Researcher: How does a small helical binder cover greasy side chains while also satisfying the exposed backbone and polar groups beside them? That is the problem at this site on the bacterial UPF0102 protein SAMN05660330_01058.

The target sequence is: MLNRLQLLGKNGEKRAAGFLKRNGFKLVEQNFRCRYGEIDIIAYDGPCLVFVEVKTRSSNDYGNPLSAVTARKQQQICKAAQLFLAQKNLYHCQVRFDVVAVLHQKGQPPRIDLVKNAFEYCL

The starting binder is: NEEERRLLRNKLGFTIGVVFIRKEMIEEWAEQLRTGESSMTPEELLAEIDVSERVIELAKEESKKTYEELQQ

Predicted complex (target, then binder):
């Protein structure tokens, strides 16, 4: 049984995946889990393999709106991405890390923003 | 431009990382060959090692090309 925060997170990831598909991304995998952490969405944007972190917010959250993924989370994502690439024998891909911010708004459709190249390889 | 340079740095890091991970995988498979404790047959283990050795060679070549491109 999911609590409210888990439902918002799952809804945000679903909306992010739809947004990416509408914007020409080809989804590869969602919710890739490994010993280092989780990657929300893995997709191609043209020739570039993109690892996407989804950040979900409501209109009542006034924190840093495109707040950087924390250094710890960046390292977790980089390690998980490294394992994904090695498992798939992807040794020459262009690689990018993006953030999709999903803002839930009262009485309006959610606002979805893509930040390309939100952070770079950090290992 | 800076965006392209960031992509090249990402590629360099991941290409080098593939070498290290594949070396670790080879060591694990070689241990399984020595002990006989594996879900894979010896033929399957040897095939995986051969593939990984080839991937390492290609990744090293790619990292050199990427590094040289970053220096331009």
């Amino acid at each position: 049984m999911l609590n409210r925060l888990q439902l918002l997170g799952k809804n945000g990831e679903k909306r992010a995946a739809g947004f990416l598909k509408r914007n020409g991304f080809k989804l590869v995998e969602q919710n890739f889990r490994c010993r280092y952490g989780e990657i929300d969405i893995i997709a191609y944007d043209g020739p570039c393999l993109v690892f996407v972190e989804v950040k979900t917010r409501s209109s009542n959250d006034y924190g840093n709106p495109l707040s950087a993924v924390t250094a710890r989370k960046q390292q977790q994502i980089c390690k998980a991405a490294q394992l994904f690439l090695a498992q798939k024998n992807l040794y020459h891909c262009q690689v990018r890390f993006d953030v999709v911010a999903v803002l839930h708004q009262k009485g309006q459709p959610p606002r979805i923003d893509l930040v390309k190249n939100a952070f770079e390889y950090c290992l | 431009n800076e965006e392209e340079r960031r992509l090249l740095r990402n590629k360099l890091g991941f290409t080098i990382g593939v070498v290290f991970i594949r070396k670790e995988m080879i060591e694990e498979w070689a241990e399984q060959l020595r002990t006989g404790e594996s879900s894979m047959t010896p033929e399957e283990l040897l095939a995986e090692i051969d593939v990984s050795e080839r991937v390492i060679e290609l990744a090293k070549e790619e990292s050199k090309k990427t590094y040289e491109e970053l220096q331009q």

Modeller: Its first helix lies across a target helix and neighbouring strands and loops, while its second meets the loop bearing target Y91 and H92. Every structure and effect here is computed, with outcomes reflecting how a prediction rates the interface. Each design is compared with the reference, the best so far, initially the starting binder.

Researcher: In the first helix, binder L7 rests on target R96, and I21 on target Q82, L83 and A86. What do L7F and I21P do?

Modeller: Computed binding drops sharply, and no reliable pose emerges. Proline lacks the backbone NH a helix needs, making it the likelier culprit, though the mutations aren't separated.

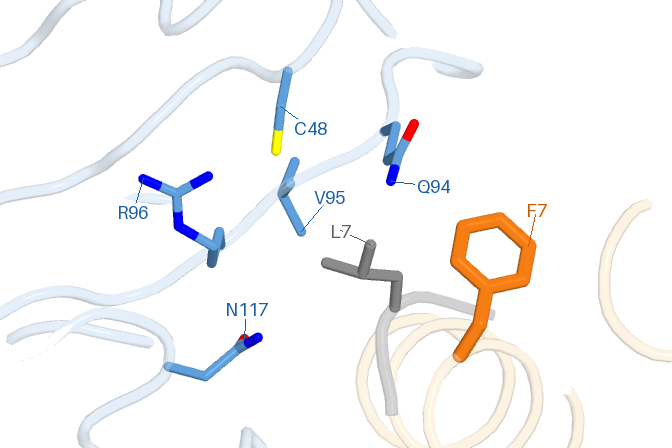
L7F near target Q94, R96 and N117, with the old side chain gray, the new one orange and target residues blue. These views use one predicted model apiece and draw its polar contacts as dashes; the text goes by what most predictions agree on, which may be fewer bonds.

Researcher: Binder T15 hydrogen-bonds to the backbone of target Y91, and V18 packs against that residue. What about T15L with V18I?

Modeller: The design ranks worse, with its placement uncertain. Leucine has no hydroxyl to make that bond, and isoleucine may crowd the tyrosine.

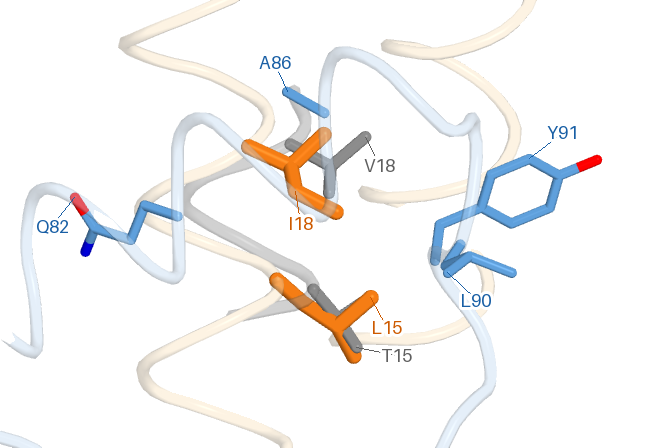
T15L and V18I beside target Q82, A86 and Y91.

Researcher: Suppose V18S shrinks that Y91 contact, while R9Q replaces the binder's salt bridge partner for target E120?

Modeller: Computed binding goes down, and the pose is unresolved. Glutamine gives up the charge and serine the nonpolar surface, so either could be responsible.

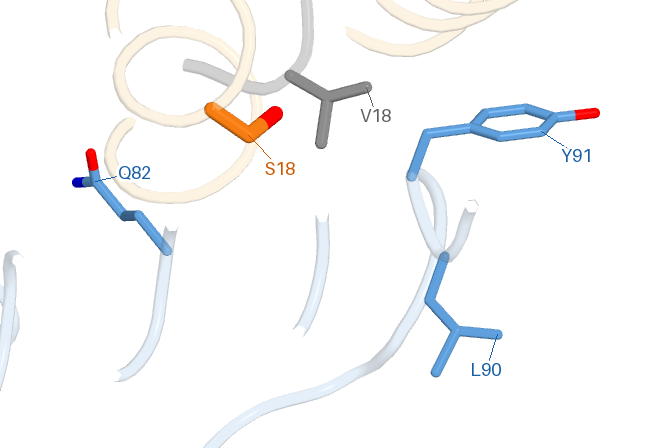
V18S near target Q82, L90 and Y91.

Researcher: Binder E3 hydrogen-bonds to target N117, and N10 to the backbone of target V95 and Y121. How do E3T and N10D fare?

Modeller: They rank worse, without a dependable pose. Asparagine both donates and accepts hydrogen bonds, whereas aspartate only accepts and would put a negative charge near target E120.

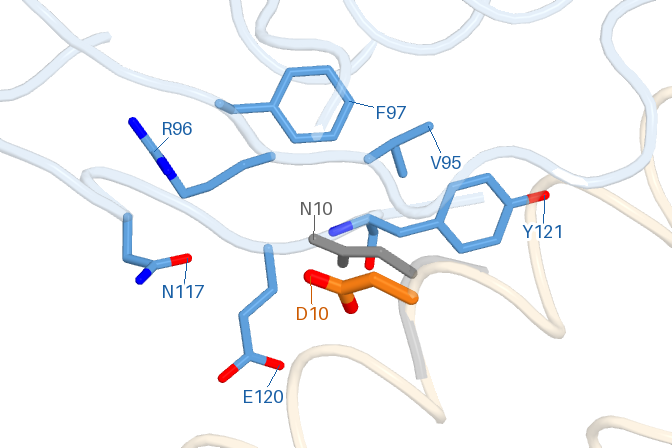
N10D among target V95, E120 and Y121.

Researcher: And N10S at that backbone contact, with L58F, where the binder's second helix leans on target Y91?

Modeller: Computed binding falls steeply, leaving no trustworthy structure. Serine is probably too short to bridge both backbone sites, although the phenylalanine may contribute.

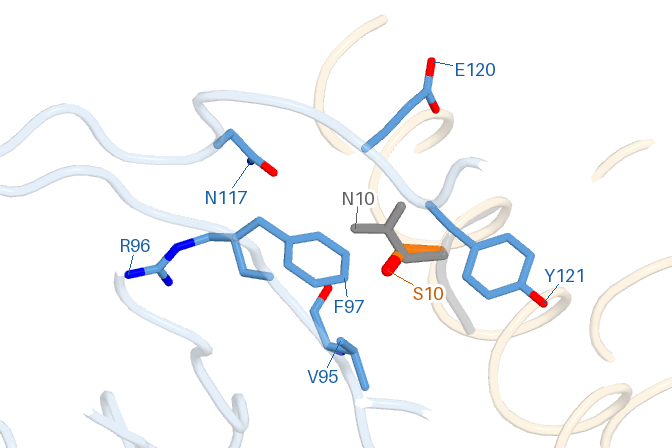
N10S near target V95 and Y121, laid onto the earlier design's pose.

Researcher: R9M alters the E120 salt bridge, and I21L the contact with target Q82, L83 and A86. What happens?

Modeller: This pair ranks worse and cannot be placed confidently. Both replacements of R9 remove its charge, which suggests the bridge matters, but leucine's different branching could also hurt.

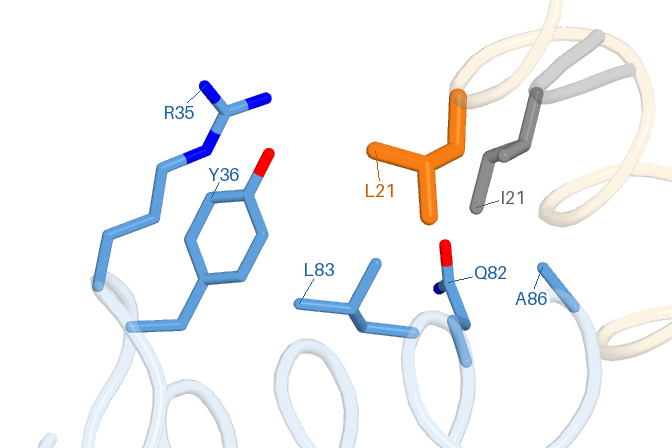
I21L beside target Y36, Q82, L83 and A86.

Researcher: Binder R6 hydrogen-bonds to the backbone of target N117, and E62 in the second helix lies against target H92. What follows from R6V and E62D?

Modeller: Computed binding goes down a long way, with no settled pose. Both side chains get shorter and may miss their partners, and valine also suits helices less well.

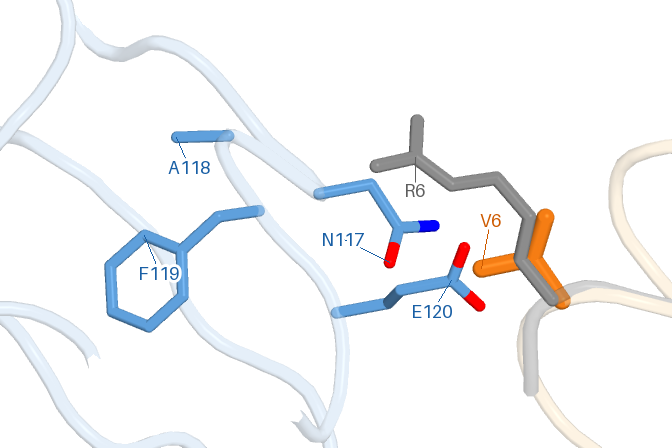
R6V near target N117 and E120, laid onto the earlier design's pose.

Researcher: Binder R22 hydrogen-bonds to target N89 and the A86 backbone. What if R22L accompanies L58M at the Y91 contact?

Modeller: The design ranks worse, and its pose is doubtful. Leucine may forfeit those bonds without enough packing in return, though methionine's share is unknown.

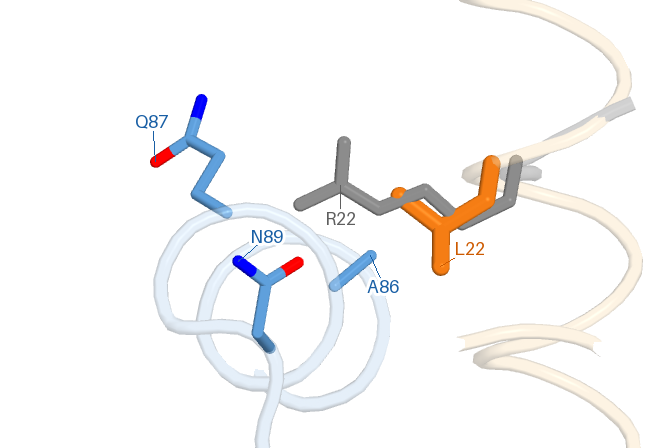
R22L near target A86 and N89, laid onto the earlier design's pose.

Researcher: E3I and E62L replace the glutamates touching target N117 and H92. What is the effect?

Modeller: A large fall in computed binding, with no convincing pose. Greasy side chains may be poor partners for these polar residues at the edges of the site.

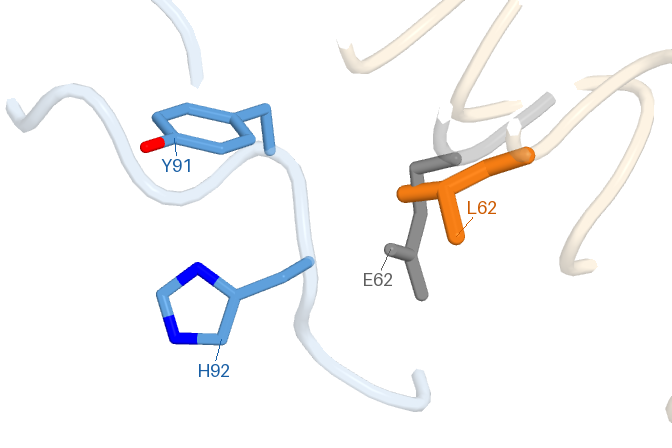
E62L beside target Y91 and H92.

Researcher: Binder F14 sits among target A81, Q82, L85, V95, F97 and Y121. How does F14W do, with L7I at the R96 contact?

Modeller: It ranks worse, and the prediction cannot settle on a pose. Tryptophan may overfill this largely nonpolar pocket, though isoleucine isn't cleared.

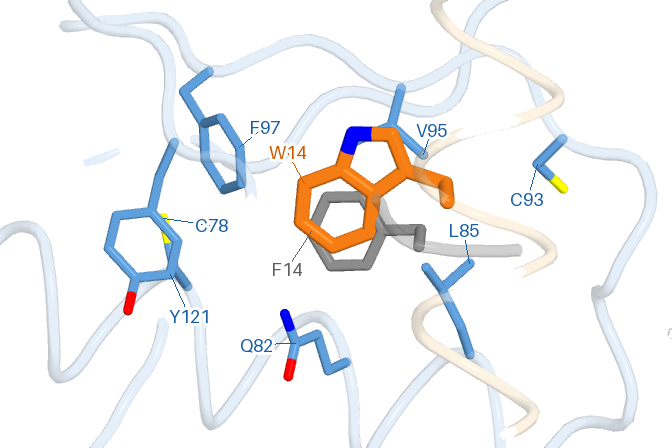
F14W among target L85, V95, F97 and Y121.

Researcher: Binder I21 touches target Q82, L83 and A86, while M25, a turn along, has no steady contact. What about I21M with M25F?

Modeller: Computed binding goes up, and this becomes the reference. M21 keeps those partners and adds target Y36, while F25 covers L83 and A86. Binder F14 also reaches target C78, and E3 loses its N117 bond. Wider nonpolar coverage probably explains the gain, which belongs to the pair.

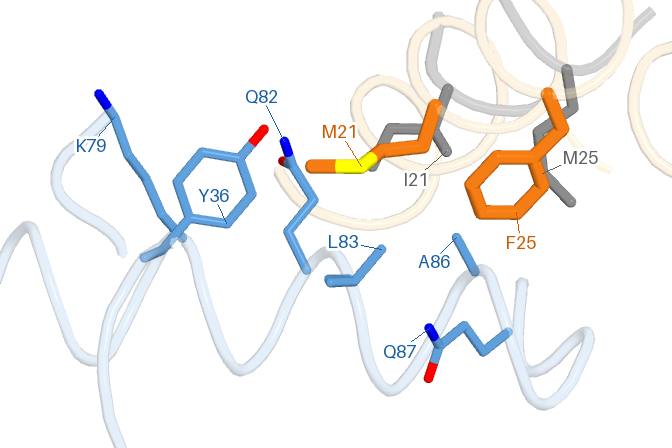
I21M and M25F against target Y36, Q82, L83 and A86.

Researcher: Binder E3 now only grazes target N117, and V51 in the second helix only grazes target N89. What do E3H and V51N bring?

Modeller: The ranking is essentially unchanged, so the reference stays. H3 hydrogen-bonds to N117 and packs against it, while N51 remains marginal. An exposed bond probably gains little over bonding to water.

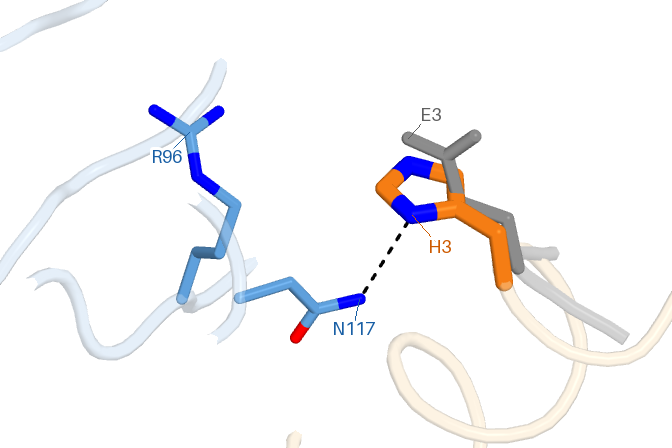
E3H near target R96 and N117.

Researcher: Binder G17 brushes target Q82, and A59 packs against target Y91. What comes of G17A and A59L?

Modeller: Computed binding plunges, and no credible pose remains. Both add bulk where the chains approach closely, so either might hold the binder off the surface.

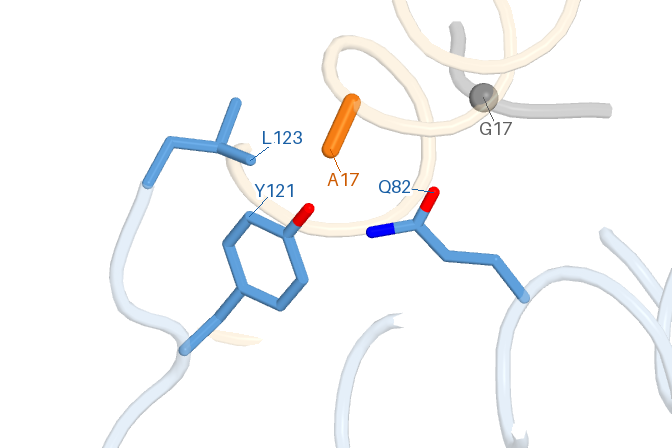
G17A near target Q82, Y121 and L123.

Researcher: N10M changes the partner of the V95 and Y121 backbone, and E62M that of target H92. Where does this design land?

Modeller: It ranks far worse, with no clear binding arrangement. Methionine cannot reproduce asparagine's hydrogen bonds. Every replacement of N10 or E62 accompanies a loss, though always alongside another mutation.

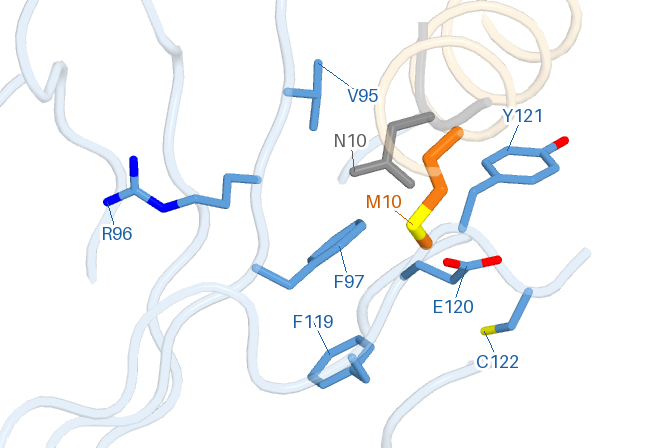
N10M near target V95, F97 and Y121, laid onto the earlier design's pose.

Researcher: Binder F14 occupies the pocket around target V95 and F97, and R22 bonds to target A86 and N89. What about F14L with R22F?

Modeller: Computed binding rises greatly, making this the reference. L14 keeps every pocket contact except C78. F22 packs against target L83 and A86, while M21 lets go of A86 and F25 of L83. Binder L7 gains target Q94, and N10 gains F97. Leucine may let the helix seat better, and a ring may cover more than leucine could at position 22, but neither mutation is isolated.

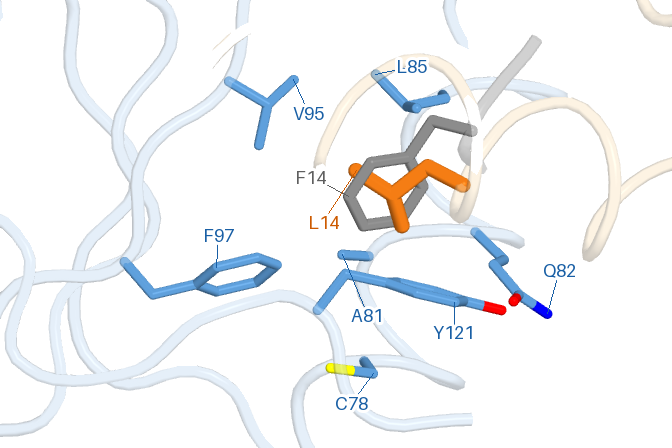
F14L among target A81, L85, V95, F97 and Y121.

Researcher: With binder F22 on target L83 and A86, and L58 on target Y91, what do F22Y and L58R do?

Modeller: Computed binding holds about level, and the reference stands. Both keep their partners, and F25 regains L83. Tyrosine preserves the ring, and arginine's long stem plausibly stands in for leucine.

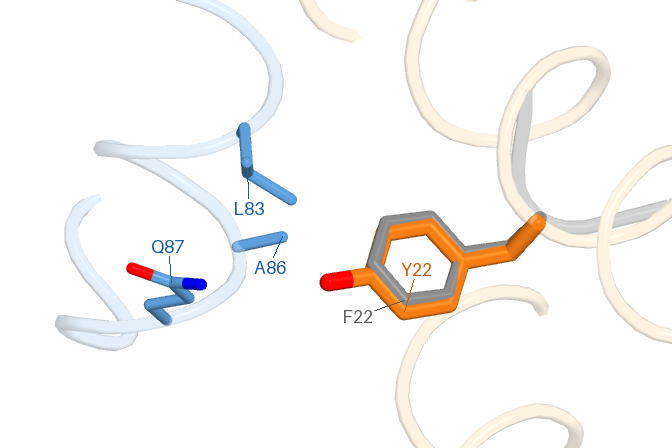
F22Y beside target L83, A86 and Q87.

Researcher: Binder L7 touches target Q94 and R96, and the G13 backbone hydrogen-bonds to target Y121. How about L7Q with G13Q?

Modeller: That ranks far worse. Q7 touches target C48, Q94 and V95, and Q13 packs against Y121 without the backbone bond. Binder L8 and K11 gain contacts, but N10 loses its packing on Y121, and L14 loses F97. A side chain at position 13 may push the helix off these central contacts.

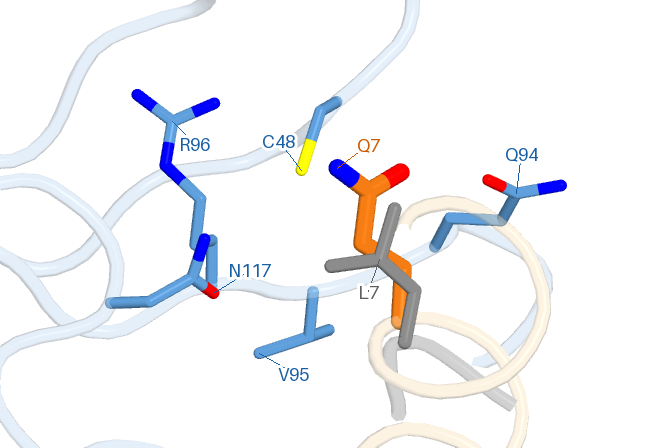
L7Q near target C48, Q94, V95 and R96.

Researcher: In the reference, E3 again hydrogen-bonds to target N117, and L7 lies on Q94 and R96. What do E3D and L7H give?

Modeller: No real change in computed binding, so neither is kept. D3 scarcely reaches N117, but H7 bonds to it and packs against target C48, Q94 and R96. Binder L14 loses target F97. Position 7 apparently accepts a polar residue, which points tentatively to G13Q in the previous design.

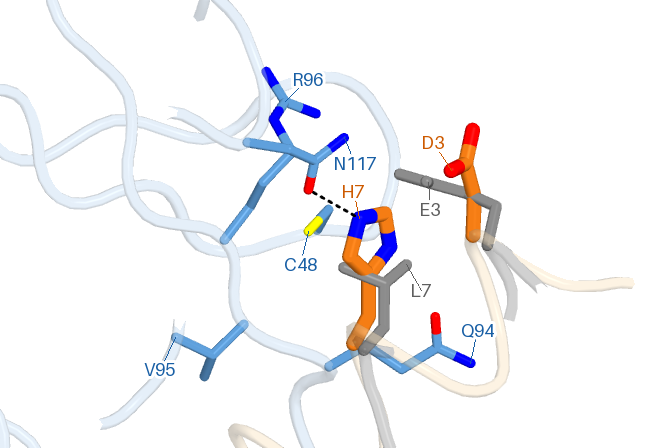
L7H and E3D near target Q94, R96 and N117.

Researcher: Which design is best overall?

Modeller: The one carrying F14L, I21M, R22F and M25F, which ranks far better than the start and has a confidently predicted interface.

Its sequence is: NEEERRLLRNKLGLTIGVVFMFKEFIEEWAEQLRTGESSMTPEELLAEIDVSERVIELAKEESKKTYEELQQ

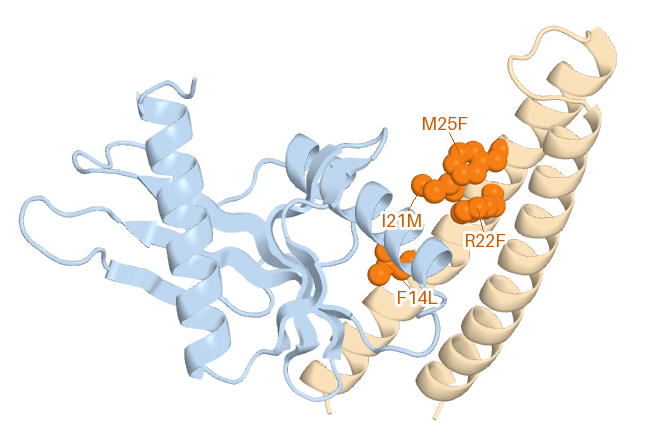
The final complex, with the target pale blue, the binder pale orange and side chains that differ from the start as orange spheres.

Researcher: So what does this target want from a binder?

Modeller: The predictions favor leucine at binder position 14, in the pocket formed by target L85, V95, F97 and Y121. They favor methionine at 21 and aromatic rings at 22 and 25, spread over target R35, Y36, L83 and A86. On the polar side, they favor N10 against the target backbone, R6 and R9 near E120, and E62 by H92, with T15, V18 and A59 fitting around Y91. Positions 3, 7 and 58 allow some variation.

Because the mutations come in pairs, these preferences are inferences. The predictions argue against proline in the first helix, tryptophan in the pocket, greasy replacements for N10 or E62, and side chains at G13 and G17, where the binder's backbone itself meets the target.